The target was a hemerythrin-like domain-containing protein from Chloroflexota.

Target sequence, possibly a single domain: MKEAMLDLINQILAEHAMVRQNTDDLEKTAHDVDLASQLEAAKGKVAHGEIPHQSVISDLNAVMAKFEGRLKVHFDREEALLKDALNRPEGQMYASAIEVLRVEHAELMSRIAQLREKIAEINAPELTPEARRNKAEALRIFLAQTRSILEDHADRETLLFEKIRNMLSVK

Starting nanobody, numbered sequentially along the chain: QVQLQESGGGLVQPGGSLRLSCAASGSTFSFYVMGWYRQAPGKQRELVAAITSHGFAVYADSVKGRFTISRDNAKNTVYLQMNSLKPEDTAVYYCTAYTSGERLMYWGQGTQVTVSS

The predicted pose of the binder on its target:
């Protein structure tokens, strides 16, 4: 149904703002962990047996889980829309662009898996404060790169969905 | 506007190798997702390999382990190393560039690859 596809497109485009906000929340929390780890490293070695800044790391895990879940649902909805567009004769002209967007989804999901691994590394109890600081910094840098990739993807996707929406509206 | 020029195609025996090159001109290559598509006679075009601007590569199942896509952003060039070639790899190979600009997809003119004894 054409109206159903138009409604889905509008919903997906609105979800881009929520995905950006979830990414902002994740970056803020990763920054808090980086700052906490920098302070820990600056104090030098102290008696161990405790994972420092556990509440900040716990917050990071929670925000990461929310981000991953929402991003996966968002991509699944986008791919369902794109599949429906290809089932229409006028949508076949976008087939190659649609394939590229799916490649970009695969890249982002690979980076999500790597983000989870990097967060788990920071939480390892045997790390020295300096090692934890280095991993927290690496996580923040990796996340910033991932956000940039996600934003570039969202921009290209918006252009494609706008073209599909216009195609459906002309008829 | 991006212009794409493929080279490196030709006739090769089964089991042989070819390296395709695609030179891009006109615009900022480093922001594009680059790809290789192929079309055999009587068949639809299919994605063979793609590489994102960040170096993430994907492959069609039929070429995994035999083909390698790479890019050199300094030379504005994307490559497809094709090893262990089979007769079913015979096709016209097209270089592509995906952009968020006014055009979503740019296509080269194509280069013929023929695998025959």
């Amino acid at each position: 149904m054409k109206e159903a596809m138009l409604d889905l497109i509008n919903q997906i485009l609105a979800e881009h703002a929520m995905v950006r906000q979830n990414t902002d929340d994740l970056e803020k929390t990763a920054h808090d962990v980086d700052l906490a780890s920098q302070l820990e490293a600056a104090k030098g070695k102290v008696a161990h047996g405790e994972i420092p800044h556990q509440s900040v790391i716990s917050d990071l895990n929670a925000v990461m889980a929310k981000f991953e879940g929402r991003l996966k649902v968002h991509f699944d909805r986008e791919e369902a829309l794109l599949k429906d567009a290809l089932n229409r004769p006028e949508g076949q002209m976008y087939a190659s662009a649609i394939e590229v967007l799916r490649v970009e989804h695969a890249e982002l999901m690979s980076r999500i898996a790597q983000l989870r691994e990097k967060i788990a590394e920071i939480n390892a109890p045997e790390l020295t404060p300096e090692a934890r600081r280095n991993k927290a910094e690496a996580l923040r840098i990796f996340l910033a790169q991932t956000r940039s990739i996600l934003e570039d993807h969202a921009d290209r996707e918006t252009l494609l969905f706008e073209k599909i929406r216009n195609m459906l509206s002309v008829k | 506007q991006v212009q794409l020029q493929e080279s490196g195609g030709g006739l090769v025996q089964p089991g042989g190798s070819l390296r395709l090159s695609c030179a891009a001109s006109g615009s900022t290559f480093s922001f594009y997702v680059m790809g290789w598509y192929r079309q055999a006679p009587g068949k639809q075009r299919e994605l063979v390999a793609a590489i994102t601007s960040h170096g993430f590569a994907v492959y069609a199942d039929s070429v995994k382990g035999r083909f390698t896509i790479s890019r050199d952003n300094a030379k504005n060039t994307v490559y497809l190393q094709m090893n262990s070639l089979k007769p079913e790899d015979t096709a016209v190979y097209y270089c592509t560039a995906y952009t968020s600009g006014e055009r979503l997809m740019y296509w080269g003119q194509g280069t013929q690859v023929t695998v025959s004894s």

All structures and binding effects described here were predicted by computation, and none was measured.

## Candidate 1: F56W

Consider F56W, which was predicted to worsen binding relative to the starting design, the first reference. Phe56, in the binder's CDR2 loop, lay against Ala106, Glu107 and Ser110 on a target helix. Small residues such as alanine and serine leave a shallow surface on which a flat ring can rest. Tryptophan is also aromatic, but its larger double ring may have fitted that surface poorly. The variant could not be placed reliably on the target, so this explanation remained an inference. Phe56 was kept.

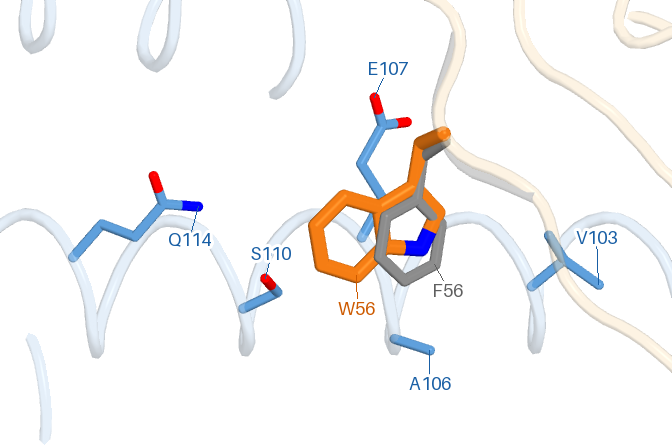
F56W laid onto the reference pose, with the old side chain in gray, the new one in orange, and target residues including Ala106, Glu107 and Ser110 in blue. The close-ups each come from a single predicted structure, whose polar contacts are dashed; the description keeps to bonds found in a majority of the models.

## Candidate 2: H54T

Carrying H54T, the binder was greatly impaired in predicted binding compared with the reference. His54, also in CDR2, had both a polar and a nonpolar role: it hydrogen-bonded to the target's Glu107, and it pressed against that residue and Ile149. Threonine can donate a hydrogen bond too, but it is shorter and has no ring, so it probably could not reach both partners. No dependable complex emerged, and His54 stayed.

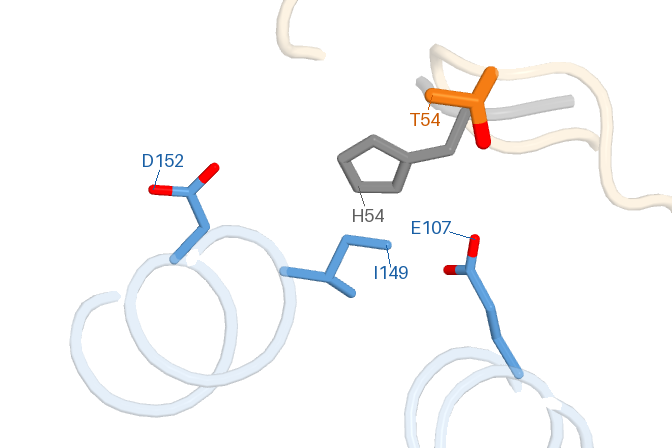
H54T laid onto the reference pose, beside target Glu107, Ile149 and Asp152.

## Candidate 3: T99D

Relative to the reference, T99D strengthened the modelled association with the target. Thr99, in the binder's CDR3, had only grazed the target's Arg156, and the aspartate that replaced it made no consistent contact at all. The binder shifted its pose, however, and its Arg103 came to rest against the target's Lys163.

Direct contacts did not explain the gain. The aspartate may have altered the shape of the loop, or its negative charge may have suited a region carrying the target's Arg156 and Lys163. T99D became part of the reference.

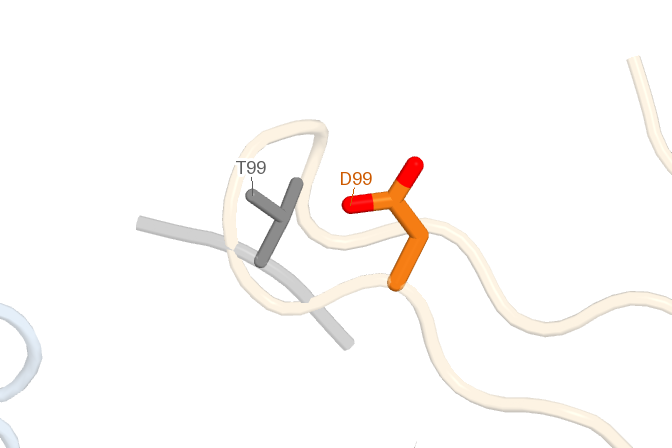
T99D in close-up, with no target residue near enough to be drawn.

## Candidate 4: T52Y

Within the binder, the T52Y swap sharply decreased predicted affinity. Thr52 of CDR2 had sat snugly against the target's Glu107 and formed a hydrogen bond with it. Tyrosine retains a hydroxyl group but carries it at the far end of a large ring, which probably overshot the glutamate and crowded the helix. The variant's position on the target was uncertain, and the swap was dropped.

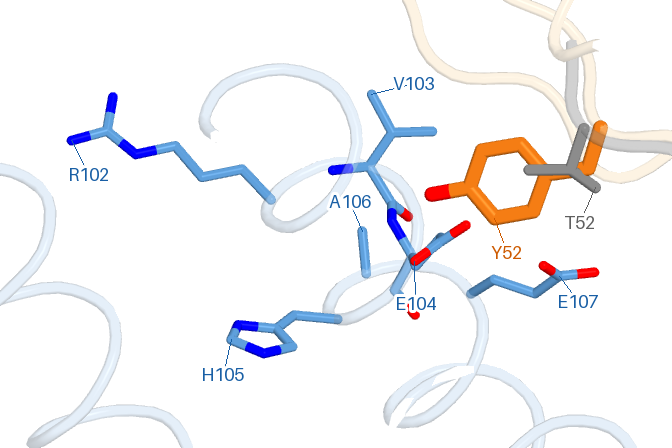
T52Y laid onto the reference pose, with the target stretch from Arg102 to Glu107.

## Candidate 5: R103L

Grafting R103L onto the reference improved its computed grip on the target. The binder's Arg103, in CDR3, had been touching the target's Lys163, which put two positive charges close together. Leucine kept the contact with Lys163 and also nestled against the target's Leu159 and Leu160.

The swap plausibly helped both by removing repulsion and by covering a hydrophobic patch. Lysine has a long hydrocarbon stem beneath its charged tip, so it can be a good neighbor for a nonpolar side chain. The reference now carried T99D+R103L.

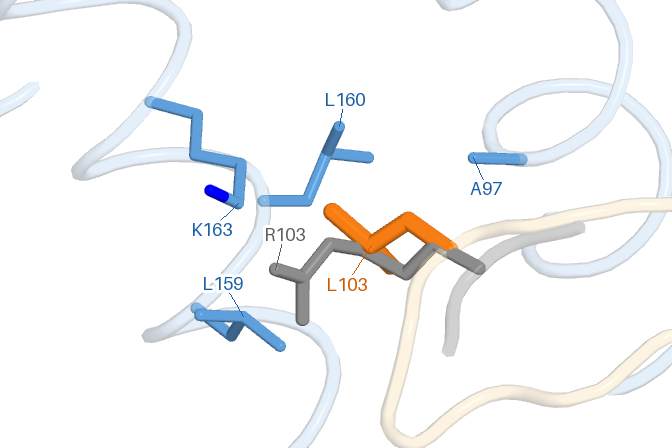
R103L with target Ala97, Leu159, Leu160 and Lys163.

## Candidate 6: F56V

Predicted engagement of the target by the F56V variant waned steeply. Valine is hydrophobic, like the phenylalanine it replaced, but it is short and branches next to the backbone. It probably could not reproduce the broad face that the ring presented to the target's Ala106, Glu107 and Ser110. The modelling did not settle on a trustworthy pose, and the reference retained Phe56.

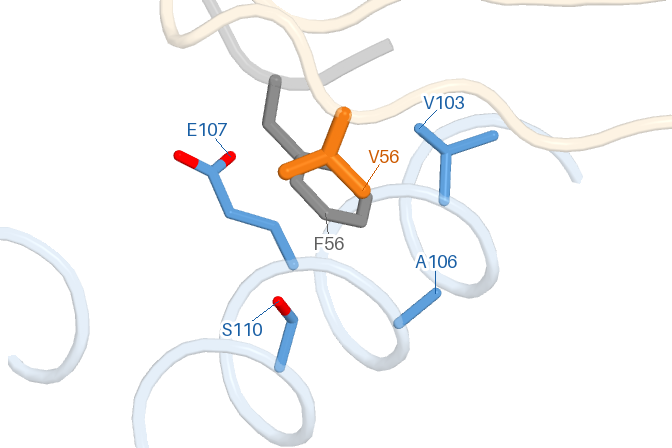
F56V with target Val103, Ala106, Glu107 and Ser110.

## Candidate 7: M105V

Consider M105V, a CDR3 swap that lowered predicted binding. Methionine and valine both touched the target's Ser96, so the local contact looked much the same. The visible loss lay elsewhere: the binder's framework residue Tyr37 no longer hydrogen-bonded to the target's Glu99.

The long, flexible methionine may have supported a seating of the binder that the stubbier valine could not. A swap can therefore preserve its own contact while disturbing another one. Met105 was kept.

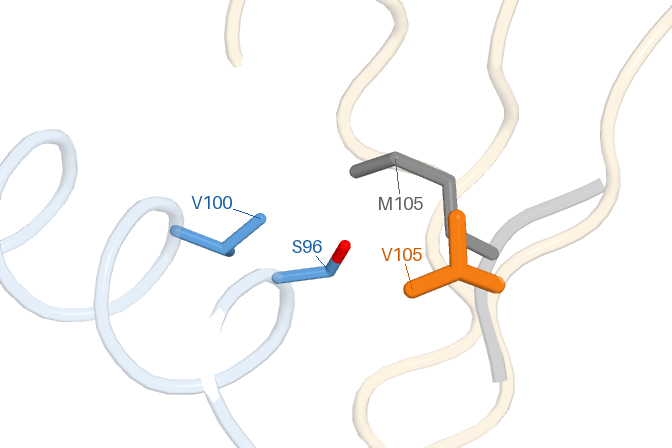
M105V with target Ser96 and Val100.

## Candidate 8: T52H

With T52H, the binder was expected to bind far more weakly than the reference. Histidine can hydrogen-bond to a glutamate, as the binder's His54 did, but here it gave no reliable bound arrangement to replace the close fit of Thr52 against the target's Glu107. As with tyrosine, a ring was probably too bulky or put its polar atoms in the wrong place. The reference was unchanged.

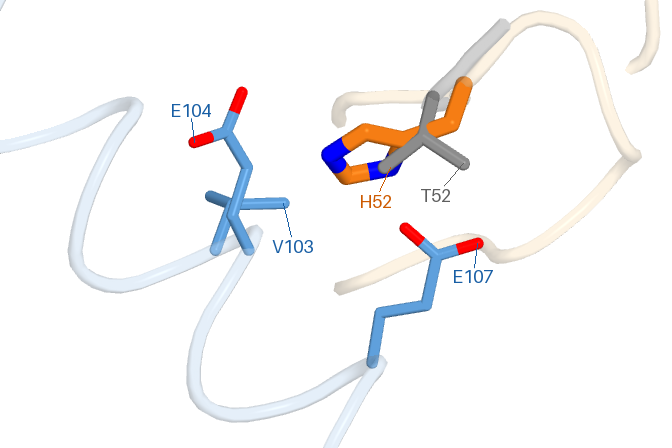
T52H laid onto the reference pose, near target Val103, Glu104 and Glu107.

## Candidate 9: F56G

Compared with the reference, F56G weakened the predicted association. Removing the side chain erased its packing against the target's Ala106, Glu107 and Ser110, although the backbone of Gly56 formed a hydrogen bond to Glu107. The binder's His54 left Glu107 and instead touched and hydrogen-bonded to the target's Asp152. In the framework, the binder's Leu47 lost contact with the target's Glu99.

Glycine cost less than valine had, perhaps because its flexibility let the loop find substitute interactions. Those new hydrogen bonds evidently did not repay the losses, and the swap was not adopted.

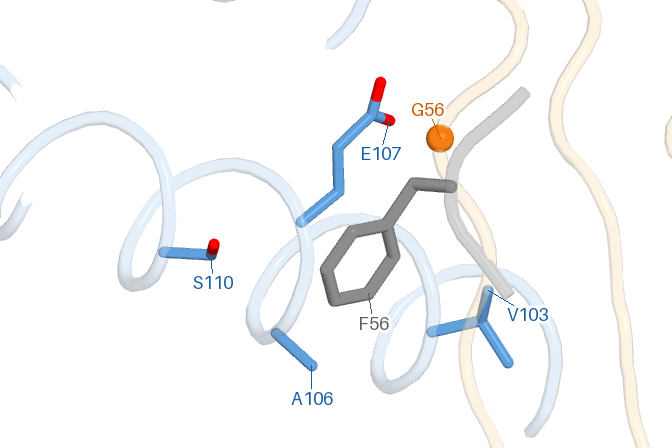
F56G with target Val103, Ala106, Glu107 and Ser110.

## Candidate 10: Y98I

The Y98I swap greatly reduced the binder's modelled affinity. In the reference, Tyr98 of CDR3 covered the target's Ala97 and Val100, both small and nonpolar. Isoleucine might seem well matched to them, yet it yielded no convincing placement of the binder. The breadth and reach of the aromatic ring probably mattered more than hydrophobicity alone. Tyr98 stayed.

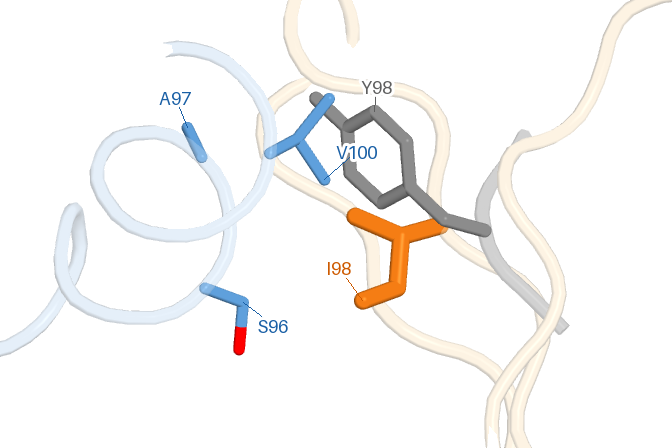
Y98I with target Ser96, Ala97 and Val100.

## Candidate 11: Y32S

Adding Y32S to the reference tightened its predicted hold on the target. Tyr32, in CDR1, had made no lasting contact with the target, whereas serine lightly brushed the target's Val100, Glu104 and Arg156. The binder's Leu47 meanwhile lost its contact with the target's Glu99.

Such faint new contacts did not fully account for the improvement. A small polar side chain may simply have sat more easily beside the charged residues, or given nearby loops room to settle. The reference became Y32S+T99D+R103L.

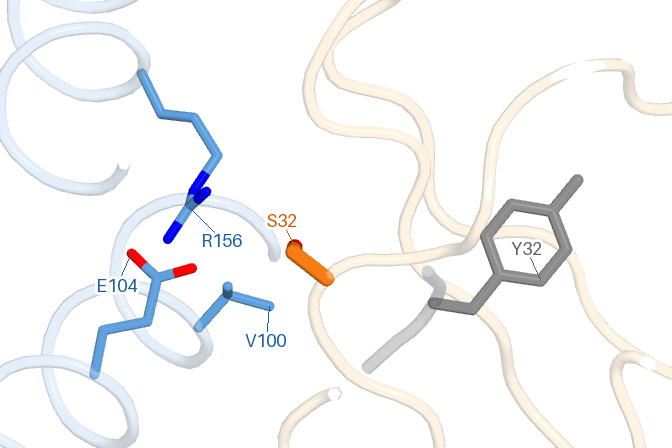
Y32S with target Val100, Glu104 and Arg156.

## Candidate 12: F56L

Computed engagement by the F56L variant fell far below that of the reference. Leucine is often a conservative replacement for phenylalanine, but its forked side chain is not flat, and this variant had no well-defined pose. With tryptophan, valine and glycine also faring worse, the surface formed by the target's Ala106, Glu107 and Ser110 appeared to favor both the size and the shape of a phenyl ring. Phe56 remained.

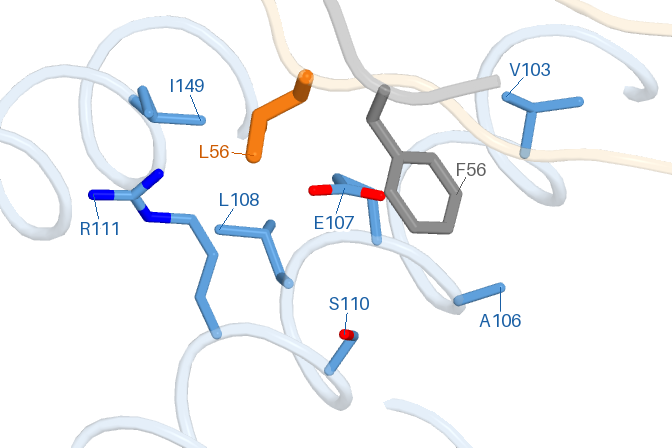
F56L among target residues including Ala106, Glu107, Ser110 and Arg111.

## Candidate 13: T52N

Consider T52N, which was predicted to worsen binding severely. Asparagine preserved the hydrogen bond to the target's Glu107, but it lost the close packing that threonine had made with that residue. The binder's His54 stopped packing against Glu107 as well.

A hydrogen bond alone was therefore not enough. Together with the tyrosine and histidine results, this suggested that threonine's compact, branched shape let this part of CDR2 fit closely around the glutamate. Thr52 was retained.

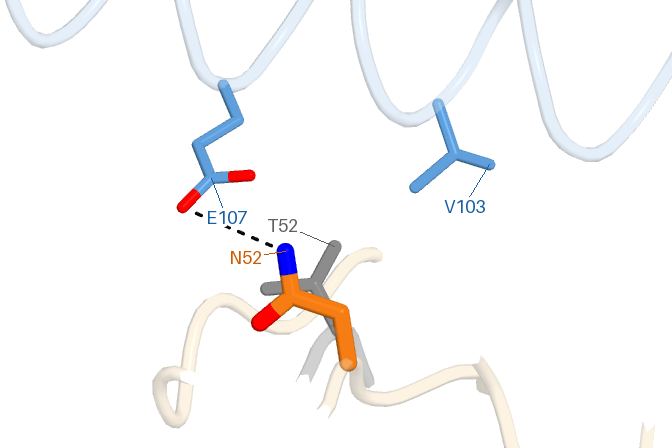
T52N with target Val103 and Glu107.

## Candidate 14: H54F

Carrying H54F, the binder fell short of the reference in predicted binding. Phenylalanine kept the contact with the target's Ile149, but it lost both the hydrogen bond and the packing that histidine had made with Glu107. Its ring has no polar group to offer a carboxylate.

The penalty was smaller than for threonine at this position, although that swap had been made on an earlier reference. A ring seemed to supply part of what the site needed, and histidine's nitrogen the rest. His54 stayed.

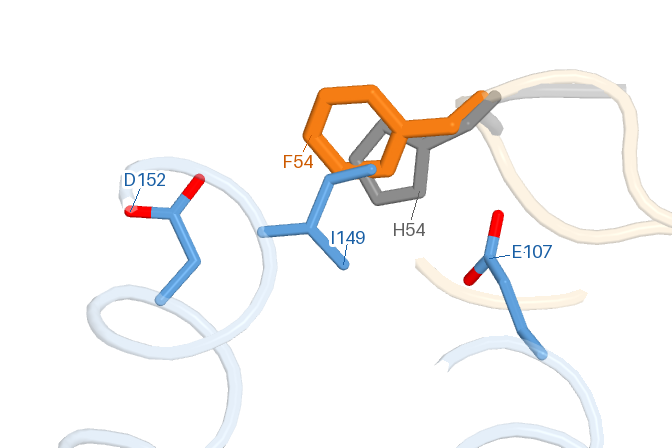
H54F with target Glu107, Ile149 and Asp152.

## Candidate 15: S32L

Relative to the reference, S32L weakened the computed association. Leucine gave up serine's light touches on the target's Val100, Glu104 and Arg156 and formed no stable contact in their place. Since tyrosine had also done worse than serine, this position appeared to prefer a small polar residue, though the effects of size and polarity could not be separated. Ser32 was kept.

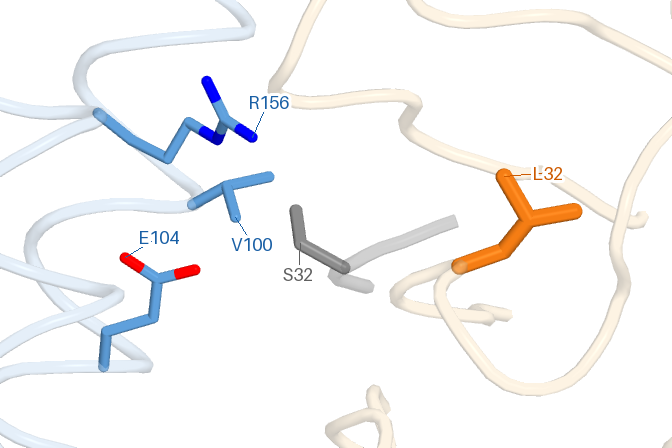
S32L with target Val100, Glu104 and Arg156.

## Candidate 16: L103F

Within the binder, the L103F swap left predicted affinity about the same. Phenylalanine lay against the target's Leu159, Leu160 and Lys163, just as leucine had. The binder's Tyr98 gained a contact with the target's Ser96, without a clear benefit. This patch seemed to accept either an aliphatic or an aromatic hydrophobe, and the reference kept Leu103.

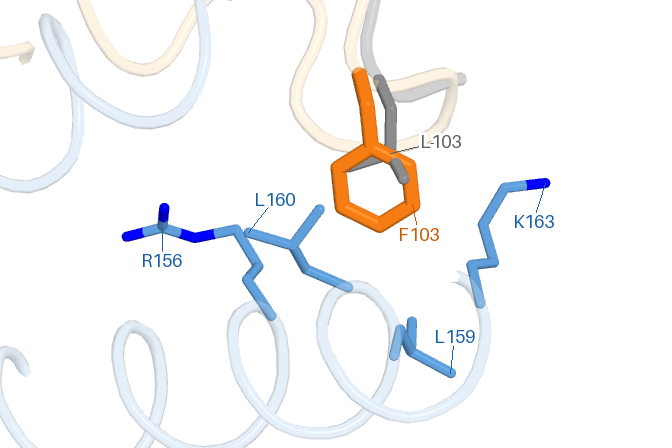
L103F with target Arg156, Leu159, Leu160 and Lys163.

## The final design

The best design overall was Y32S+T99D+R103L. It was predicted to bind far better than the starting nanobody, and its interface was modelled with confidence.

Final sequence: QVQLQESGGGLVQPGGSLRLSCAASGSTFSFSVMGWYRQAPGKQRELVAAITSHGFAVYADSVKGRFTISRDNAKNTVYLQMNSLKPEDTAVYYCTAYDSGELLMYWGQGTQVTVSS

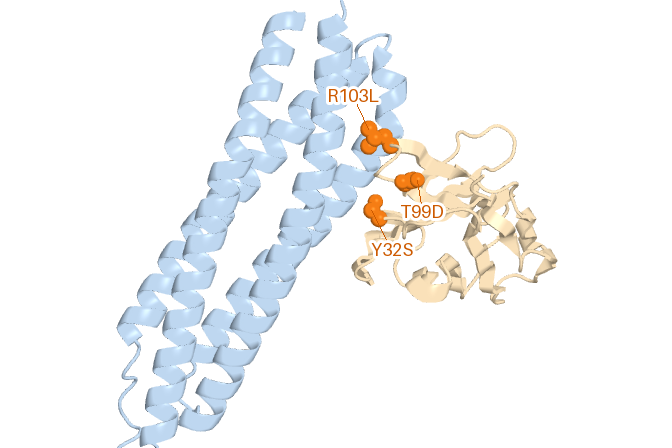
The whole final complex, with the target in pale blue, the binder in pale orange, and the side chains that differ from the start as orange spheres.

## What the predictions favored

The predictions favored a precise CDR2 fit around the target's Glu107. That meant a compact threonine at binder position 52 to pack and hydrogen-bond, a histidine at 54 to bond with Glu107 while touching Ile149, and a phenylalanine at 56 to cover Ala106, Glu107 and Ser110. Every replacement tried at these positions did worse.

In CDR3, they favored Tyr98 over the target's Ala97 and Val100, Met105 beside its Ser96, and leucine or phenylalanine at 103 against its Leu159, Leu160 and Lys163. Ser32 and Asp99 helped with little or no direct contact. The binder's Val33, Tyr37, Val58 and Ser100 met the target's Val100, Glu99, Val103 and Arg156, respectively, but were never varied.

The predictions argued against a positive charge beside the target's Lys163, bulky side chains at binder positions 32 and 52, aliphatic substitutes for the rings at 56 and 98, and shortening Met105 to valine. They also disfavored keeping a hydrogen bond to the target's Glu107 at the expense of the close packing around it.